# Redesigning a nanobody against a DUF1398 family protein

Target, a DUF1398 family protein from Enterobacteriaceae: MEFNEMIHGLFQQVRSKSNFFRFLTDLKHNNVSYYIYFVATGNVKIVTKADTYISMKSHRGLIKINAHASSGLAQIAAKRHFTGITEFDQYCQELARAGVFKWVVDIEDETRHYWSKDNTLLHTENFIKPT

Starting nanobody, numbered sequentially along the chain: QVQLQESGGGLVQPGGSLRLSCAASGSINRHAIAGWYRQTPGNQRELVATIDSNGRTRYADSLKGRFTISRENAENTVYLQMNSLKPEDTAIYYCKYSFGRGPLELSIYWGQGTQVTVSS

Predicted starting complex, target first:
Amino acid sequence: MEFNEMIHGLFQQVRSKSNFFRFLTDLKHNNVSYYIYFVATGNVKIVTKADTYISMKSHRGLIKINAHASSGLAQIAAKRHFTGITEFDQYCQELARAGVFKWVVDIEDETRHYWSKDNTLLHTENFIKPT
Amino acid sequence: QVQLQESGGGLVQPGGSLRLSCAASGSINRHAIAGWYRQTPGNQRELVATIDSNGRTRYADSLKGRFTISRENAENTVYLQMNSLKPEDTAIYYCKYSFGRGPLELSIYWGQGTQVTVSS
């Protein structure tokens, strides 16, 4: 419970976007190994190095995931978002059209990787840190 | 069930080379991400290199191009070629595999580690 409240607070902070680097550092200090963002629902699963987890449910509307996955479209969606062309909602819509079911933020590797529903790896990228 | 076995570590003189291998047994998703990490006593484990199923690689900046990660066509074995070794490269080297299992999960496996010692 106390750990759940702490993690929930950290994810609330990240909504500002200006705090993303601090958010990742705080997750690392709190023994988080990785988290999974599920594109259809906006739900998040946070997993620790001790293999415990927290599920955070979203109130976002559902997004339909394209049955046909495309690595090229996933790469484009990510590039557009992290170079500032799309906001988060559009990023999710473009990822859904690319067939991305989930993305993983691996805290220790400092990478993000994108998966189809059948677990084809569509794209990997390093974190883009603010200057 | 997946098991990872590192090999290729040992004692080597400064300036020497070693080739680490990580053999995976069991069912591995062909879309796995594989990597090498190292750890010295009293320090956090640090990334050395990763390679994804598409051959895209990443290296820690501190290695200055001395190490090369590669994988076999079967995707069950990943290698780390380490050249121009220095005493500060002395560490336990671990391999890691990550892959999706079911739509809601990620599986991560770690090897037991292989010692690399660089000394005169």

Every structure and outcome here reflects a computer model's view of the interface, not a laboratory measurement.

## Round 1: glutamine in place of Ile108

The binder's Ile108, in CDR3, rests against target Tyr34. With glutamine there, does predicted binding go down?

No, it goes up, and this variant becomes the parent, the design on which subsequent replacements are made and judged. Glutamine also rests against Tyr34, so the contacts leave the gain unexplained, though a polar side chain may suit a partly exposed spot.

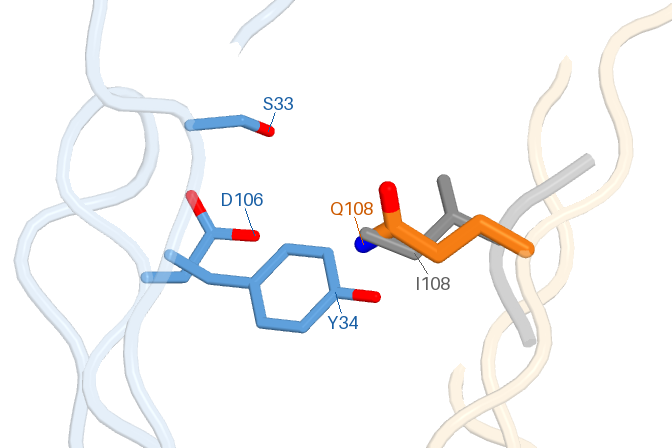
Glutamine in place of Ile108 near target Ser33, Tyr34 and Asp106, with the old side chain gray, the new one orange and target residues blue. The close-ups each come from a single predicted structure, whose polar contacts are dashed; the text follows the consensus of the predictions, so the two can differ.

## Round 2: valine in place of Pro103

Pro103, in CDR3, lies against target Phe101, and its backbone hydrogen-bonds to target Lys102. What verdict describes the predicted effect on binding?

Decline. Valine keeps these contacts, but binder Gly102 loses its bond to Lys102, and binder Leu104 leaves Phe101. Proline's ring probably helps position its neighbors, and it stays.

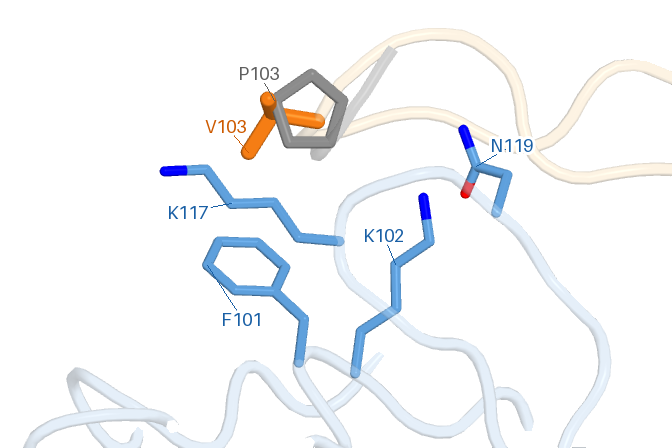
Valine in place of Pro103, with target Phe101, Lys102, Lys117 and Asn119.

## Round 3: valine in place of Leu106

Leu106, in CDR3, nestles against target Tyr34, Val104 and Trp115, with a backbone hydrogen bond to Tyr34. Does valine make the modelled binder less effective?

Yes, far less, so leucine stays. Valine holds Tyr34 and meets target Ile36 but misses Val104 and Trp115. It is probably too short for this hydrophobic patch.

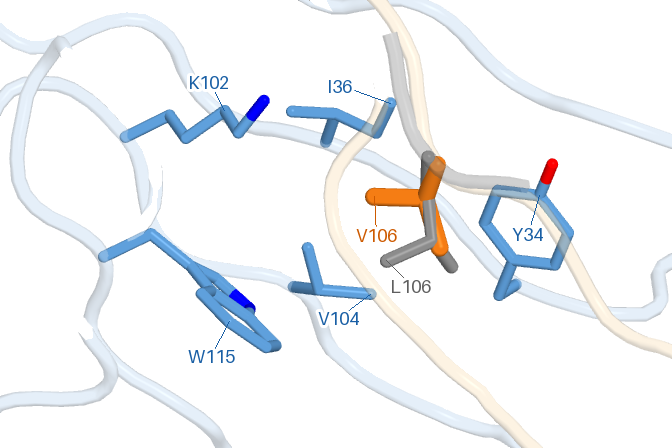
Valine in place of Leu106, with target Tyr34, Ile36, Lys102, Val104 and Trp115.

## Round 4: alanine in place of Ser98, tyrosine in place of Phe99

In CDR3, Ser98 has no lasting target contact, and Phe99 grazes target Trp115. Does predicted binding drop?

Yes, steeply, and both are discarded. The model finds no reliable way to dock the variant. Such sparse contacts cannot explain this, but either residue might support the loop's shape.

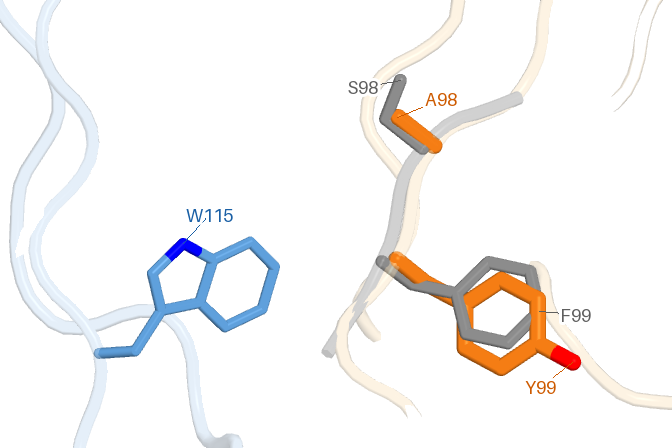
Alanine in place of Ser98 and tyrosine in place of Phe99, with target Trp115.

## Round 5: asparagine in place of Asp52

Asp52, in CDR2, touches target Leu121 and hydrogen-bonds to target Thr124. What is the verdict on asparagine?

Unfavorable: much weaker predicted binding, with no convincing arrangement of the complex. Asparagine is similar in size but neutral, and swaps a hydrogen-bond acceptor for a donor, which may mismatch this site. Aspartate stays.

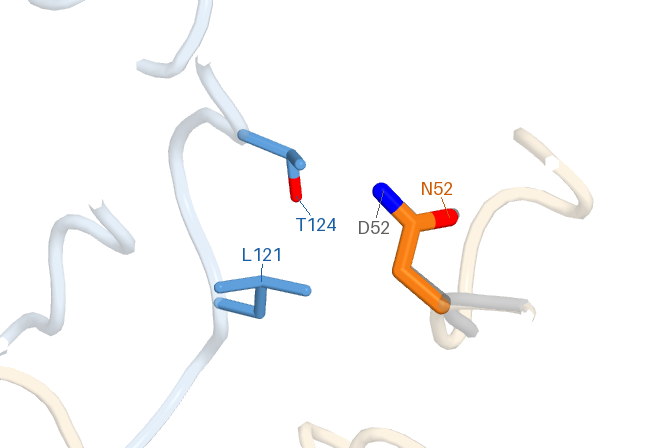
Asparagine in place of Asp52, laid onto the parent's pose, with target Leu121 and Thr124.

## Round 6: threonine in place of Arg56, proline in place of Gly100

Arg56, in CDR2, leans on target Thr124 and hydrogen-bonds to its backbone. Gly100, in CDR3, skims target Lys102, Trp115 and Asn119. With both replaced, does predicted binding go down?

No, it rises, giving a new parent. Threonine keeps the packing without the bond, while proline settles against all the residues glycine skimmed. Proline may add surface and stiffen the loop, but neither replacement can be credited alone.

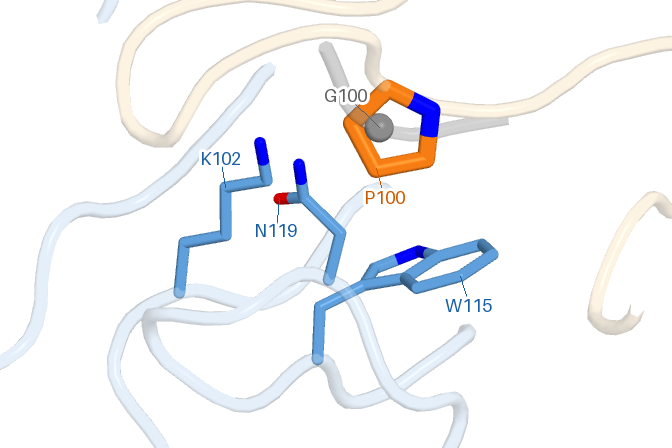
Proline in place of Gly100, with target Lys102, Trp115 and Asn119.

## Round 7: serine in place of Arg101

Arg101, in CDR3, only brushes target Asn119. What happens to predicted binding?

Decline. Serine makes no lasting contact, and binder Pro103 and Leu104 both leave target Phe101. A longer side chain may help the loop sit properly, so arginine remains.

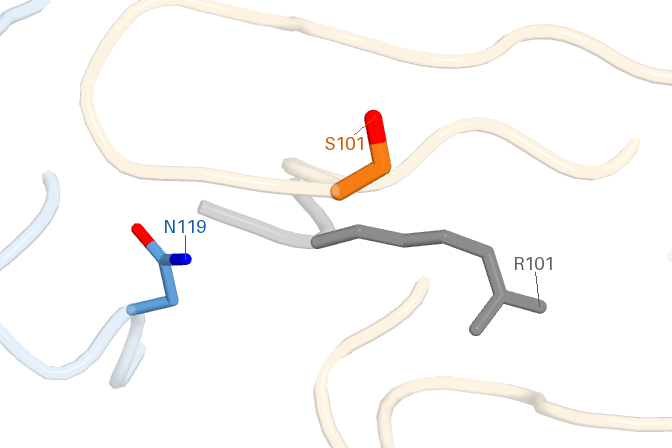
Serine in place of Arg101, with target Asn119.

## Round 8: alanine in place of Ser53 and Arg58, valine in place of Glu105

In CDR2, Ser53 grazes target Leu121. Arg58 forms a salt bridge with target Glu110, hydrogen-bonds to the backbone of Asp109 and Phe127, and lies against Thr111 and Asn126. In CDR3, Glu105's backbone bonds to target Lys102. Is the variant predicted to bind less effectively?

Yes, far less, and it is dropped. Ala53 still grazes Leu121, but Ala58 retains only Asn126, and Val105 loses the Lys102 bond. Removing arginine's polar network is a likely cause, though it is not isolated.

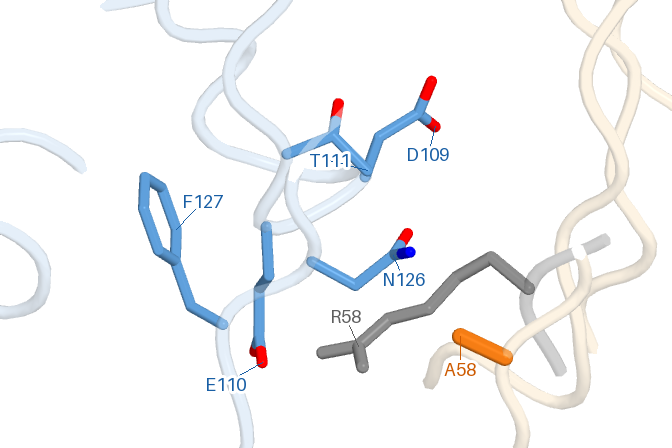
Alanine in place of Arg58, with target Asp109, Glu110, Thr111, Asn126 and Phe127.

## Round 9: leucine in place of Asn54, lysine in place of Arg58

Asn54, in CDR2, has no regular partner, while Arg58 holds its network around target Glu110. Does predicted binding drop?

Yes, sharply: no dependable complex emerges, and the parent stands. Lysine keeps the charge but lacks arginine's broad array of hydrogen-bond donors. That could matter, although leucine's share is unknown.

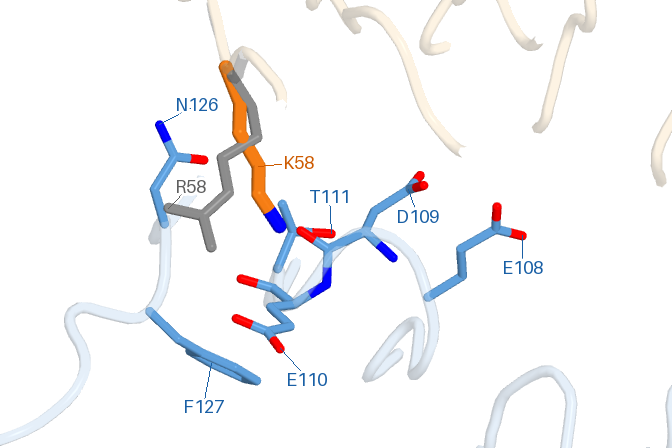
Lysine in place of Arg58, laid onto the parent's pose, with target Glu108, Asp109, Glu110, Thr111, Asn126 and Phe127.

## Round 10: tryptophan in place of Leu106

In the current parent, Leu106 packs against target Tyr34 and bonds to it through the backbone. What is the verdict on tryptophan?

Unfavorable: far weaker predicted binding, with no trustworthy docking. Valine seemed too short, and tryptophan is probably too bulky. Leucine stays.

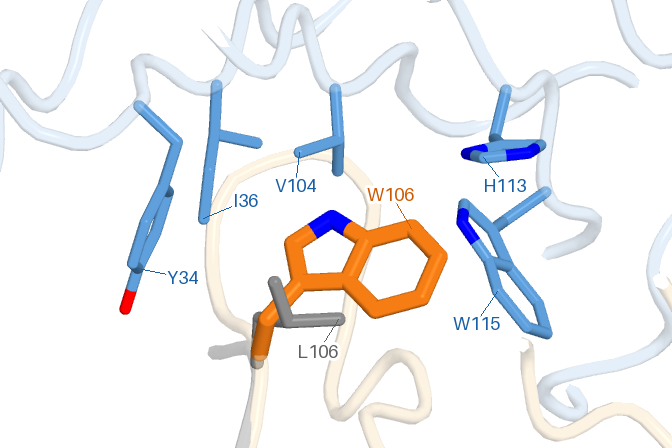
Tryptophan in place of Leu106, laid onto the parent's pose, with target Tyr34, Ile36, Val104, His113 and Trp115.

## Round 11: methionine in place of Ala34, tryptophan in place of Leu106

The binder's Ala34, in CDR1, makes no sustained contact, and Leu106 holds target Tyr34. With this pair, does predicted binding go down?

Yes, a long way, and the pair is rejected. Docking is again uncertain. Tryptophan alone does as much, so we learn only that methionine does not rescue it.

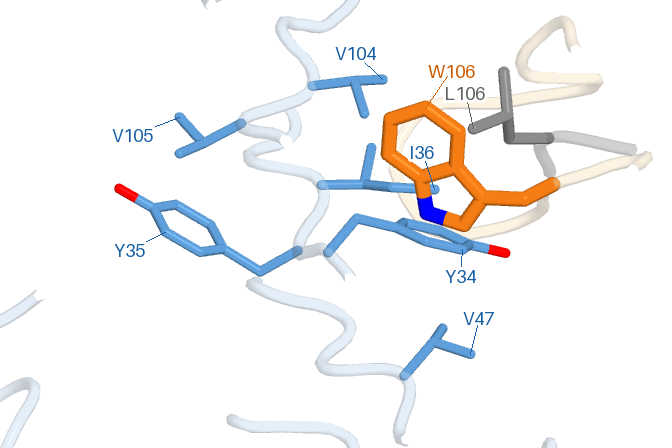
Tryptophan in place of Leu106, laid onto the parent's pose, with target Tyr34, Tyr35, Ile36, Val47, Val104 and Val105.

## Round 12: glutamate in place of Asn29, threonine in place of Ser53, isoleucine in place of Thr56

Asn29, in CDR1, hydrogen-bonds to the backbone of target Asn119. In CDR2, Ser53 skims target Leu121, and Thr56 touches target Thr124. What verdict sums up the prediction?

Decline, and a large one, so none is kept. Thr53 packs against Leu121, but Glu29 and Ile56 lose their partners, and binder His31 leaves target Thr120 and Leu121. Glutamate cannot donate asparagine's side-chain hydrogen bond, which may loosen CDR1, but the blame cannot be divided.

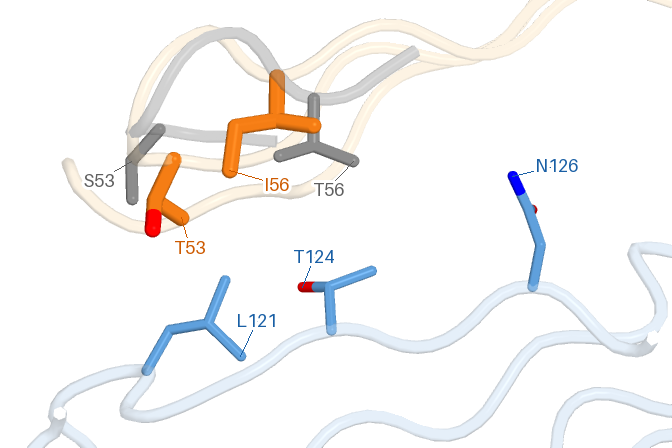
Threonine in place of Ser53 and isoleucine in place of Thr56, with target Leu121, Thr124 and Asn126.

## Round 13: asparagine in place of Ala32, leucine in place of Asn54, aspartate in place of Glu105

Ala32, in CDR1, and Asn54 lack steady partners, while Glu105's backbone bonds to target Lys102. Do these replacements make the modelled binder less effective?

No, more effective, and this becomes the parent. Asn32 brushes target Trp115, Leu54 covers target Leu121 and His123, and Asp105 preserves the backbone bond. Binder His31 and Asp52 gain hydrogen bonds to target Leu121 and His113, respectively.

Leucine's hydrophobic packing plausibly helps, though the credit is shared. Its presence here also points to lysine as the trouble in round 9.

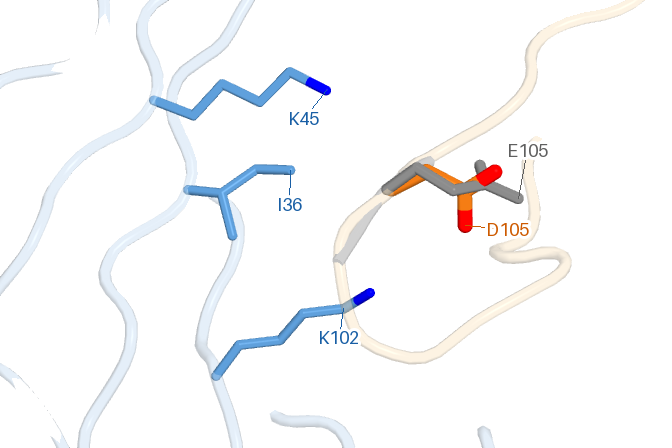
Aspartate in place of Glu105, with target Ile36, Lys45 and Lys102.

## Round 14: tryptophan in place of Leu106

Leu106 still packs against and bonds to target Tyr34. On the new parent, does tryptophan lower predicted binding?

Yes, greatly, and again the model cannot place the binder with confidence. The recent replacements apparently make no room for the large ring, so leucine remains.

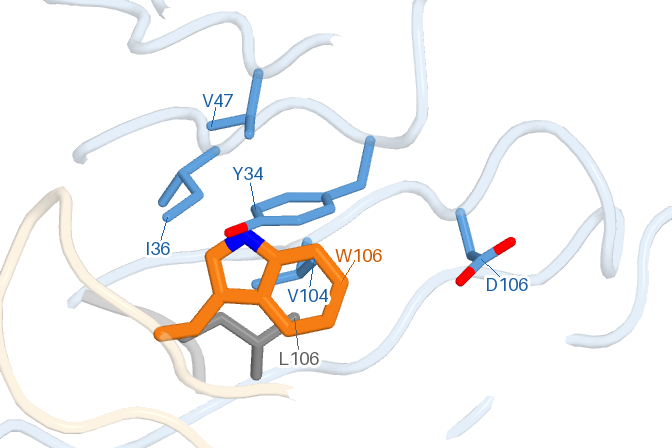
Tryptophan in place of Leu106, laid onto the parent's pose, with target Tyr34, Ile36, Val47, Val104 and Asp106.

## Round 15: asparagine in place of Pro100, arginine in place of Leu106

Pro100 lies against target Trp115 and Asn119, and Leu106 holds target Tyr34. What is the verdict?

Unfavorable: much weaker predicted binding, and both are discarded. Asn100 keeps only Trp115. Arg106 touches Tyr34 without the backbone bond and forms a salt bridge with target Asp106, while binder Lys96 loses its own bridge to that aspartate. The new bridge may merely displace an existing one, though losing proline could also hurt.

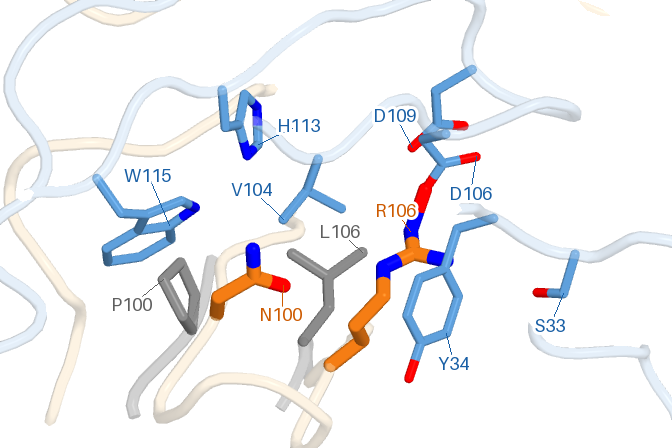
Asparagine in place of Pro100 and arginine in place of Leu106, the parent laid onto the new pose, with target Ser33, Tyr34, Val104, Asp106, Asp109, His113 and Trp115.

## Round 16: leucine in place of Arg101, isoleucine in place of Pro103

Arg101's backbone now bonds to target Asn119. Pro103 rests on target Phe101 and bonds to Lys102. With both replaced, does predicted binding go down?

No, it holds about steady, and the parent is retained. Leu101 merely grazes Asn119, and binder Gly102 loses its Lys102 bond. Ile103 keeps proline's contacts and also reaches target Lys117, which valine did not, perhaps offsetting the losses.

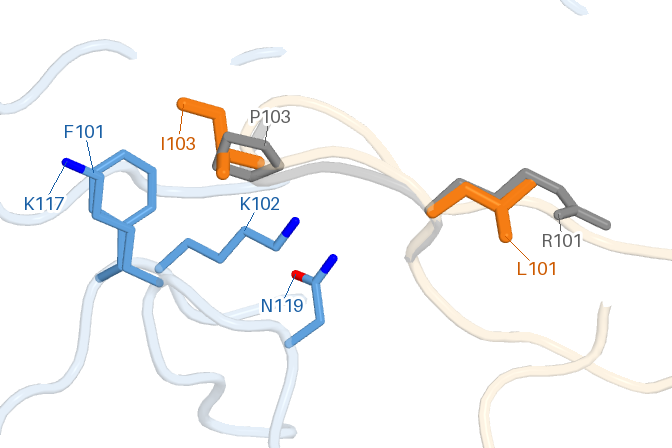
Leucine in place of Arg101 and isoleucine in place of Pro103, with target Phe101, Lys102, Lys117 and Asn119.

## Round 17: isoleucine in place of Asp52, glutamine in place of Arg101

Asp52 hydrogen-bonds to target His113 and Thr124 and touches Leu121. Arg101's backbone bonds to target Asn119. What is the predicted consequence?

Decline, so neither is kept. Ile52 retains only Leu121, Gln101 just brushes Asn119, and binder Leu54 loses its packing. The missing hydrogen bonds probably contribute, but the contacts do not explain why this pair costs less than asparagine did at position 52.

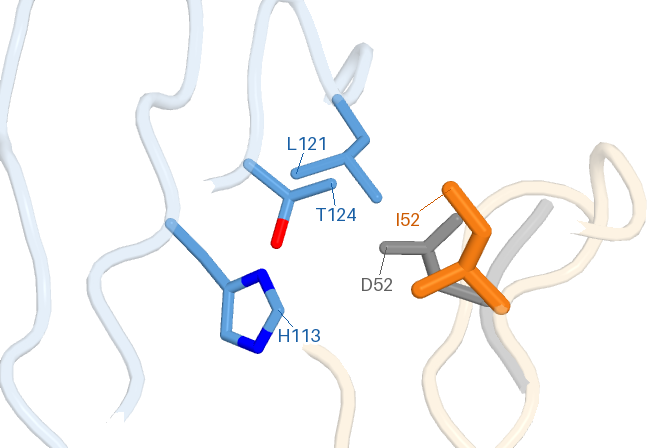
Isoleucine in place of Asp52, with target His113, Leu121 and Thr124.

## The resulting design

The best design comes from round 13 and carries Asn32, Leu54, Thr56, Pro100, Asp105 and Gln108. It is predicted to bind far better than the starting nanobody, with a confidently modelled interface.

Its sequence: QVQLQESGGGLVQPGGSLRLSCAASGSINRHNIAGWYRQTPGNQRELVATIDSLGTTRYADSLKGRFTISRENAENTVYLQMNSLKPEDTAIYYCKYSFPRGPLDLSQYWGQGTQVTVSS

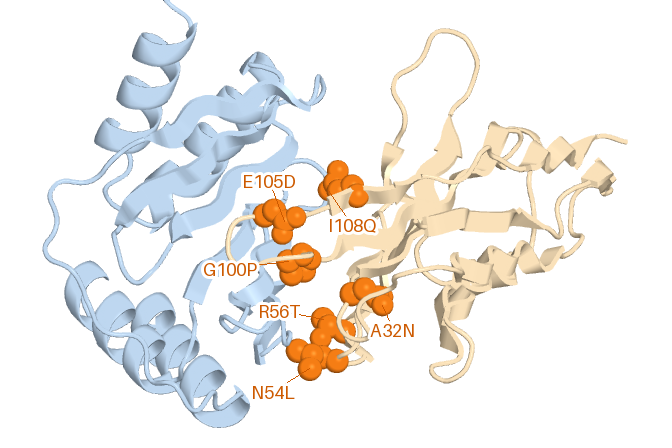
The final complex, with the target pale blue, the binder pale orange and side chains that differ from the start as orange spheres.

## What this target wants from a binder

In CDR3, the predictions favor leucine at 106 against target Tyr34, over shorter, bulkier or charged alternatives. They favor keeping Pro103 and Leu104 on target Phe101, the loop's backbone bonds to target Lys102, and Lys96 paired with target Asp106. Polar glutamine suits position 108, and proline at 100, against target Trp115, belongs to an improving pair.

In CDR2, the predictions favor aspartate at 52, accepting hydrogen bonds near target His113 and Thr124, and arginine at 58 beside the acidic Asp109 and Glu110. Hydrophobic leucine at 54 and a hydrogen-bond donor at CDR1 position 29 also appear useful. The evidence for 29, 54 and 58 comes only from combined replacements.

The predictions argue against assuming that similar side chains are interchangeable, or that residues with little contact, such as Ser98, Phe99 and Arg101, are free to change. They also discourage adding a salt bridge at the expense of existing bonds.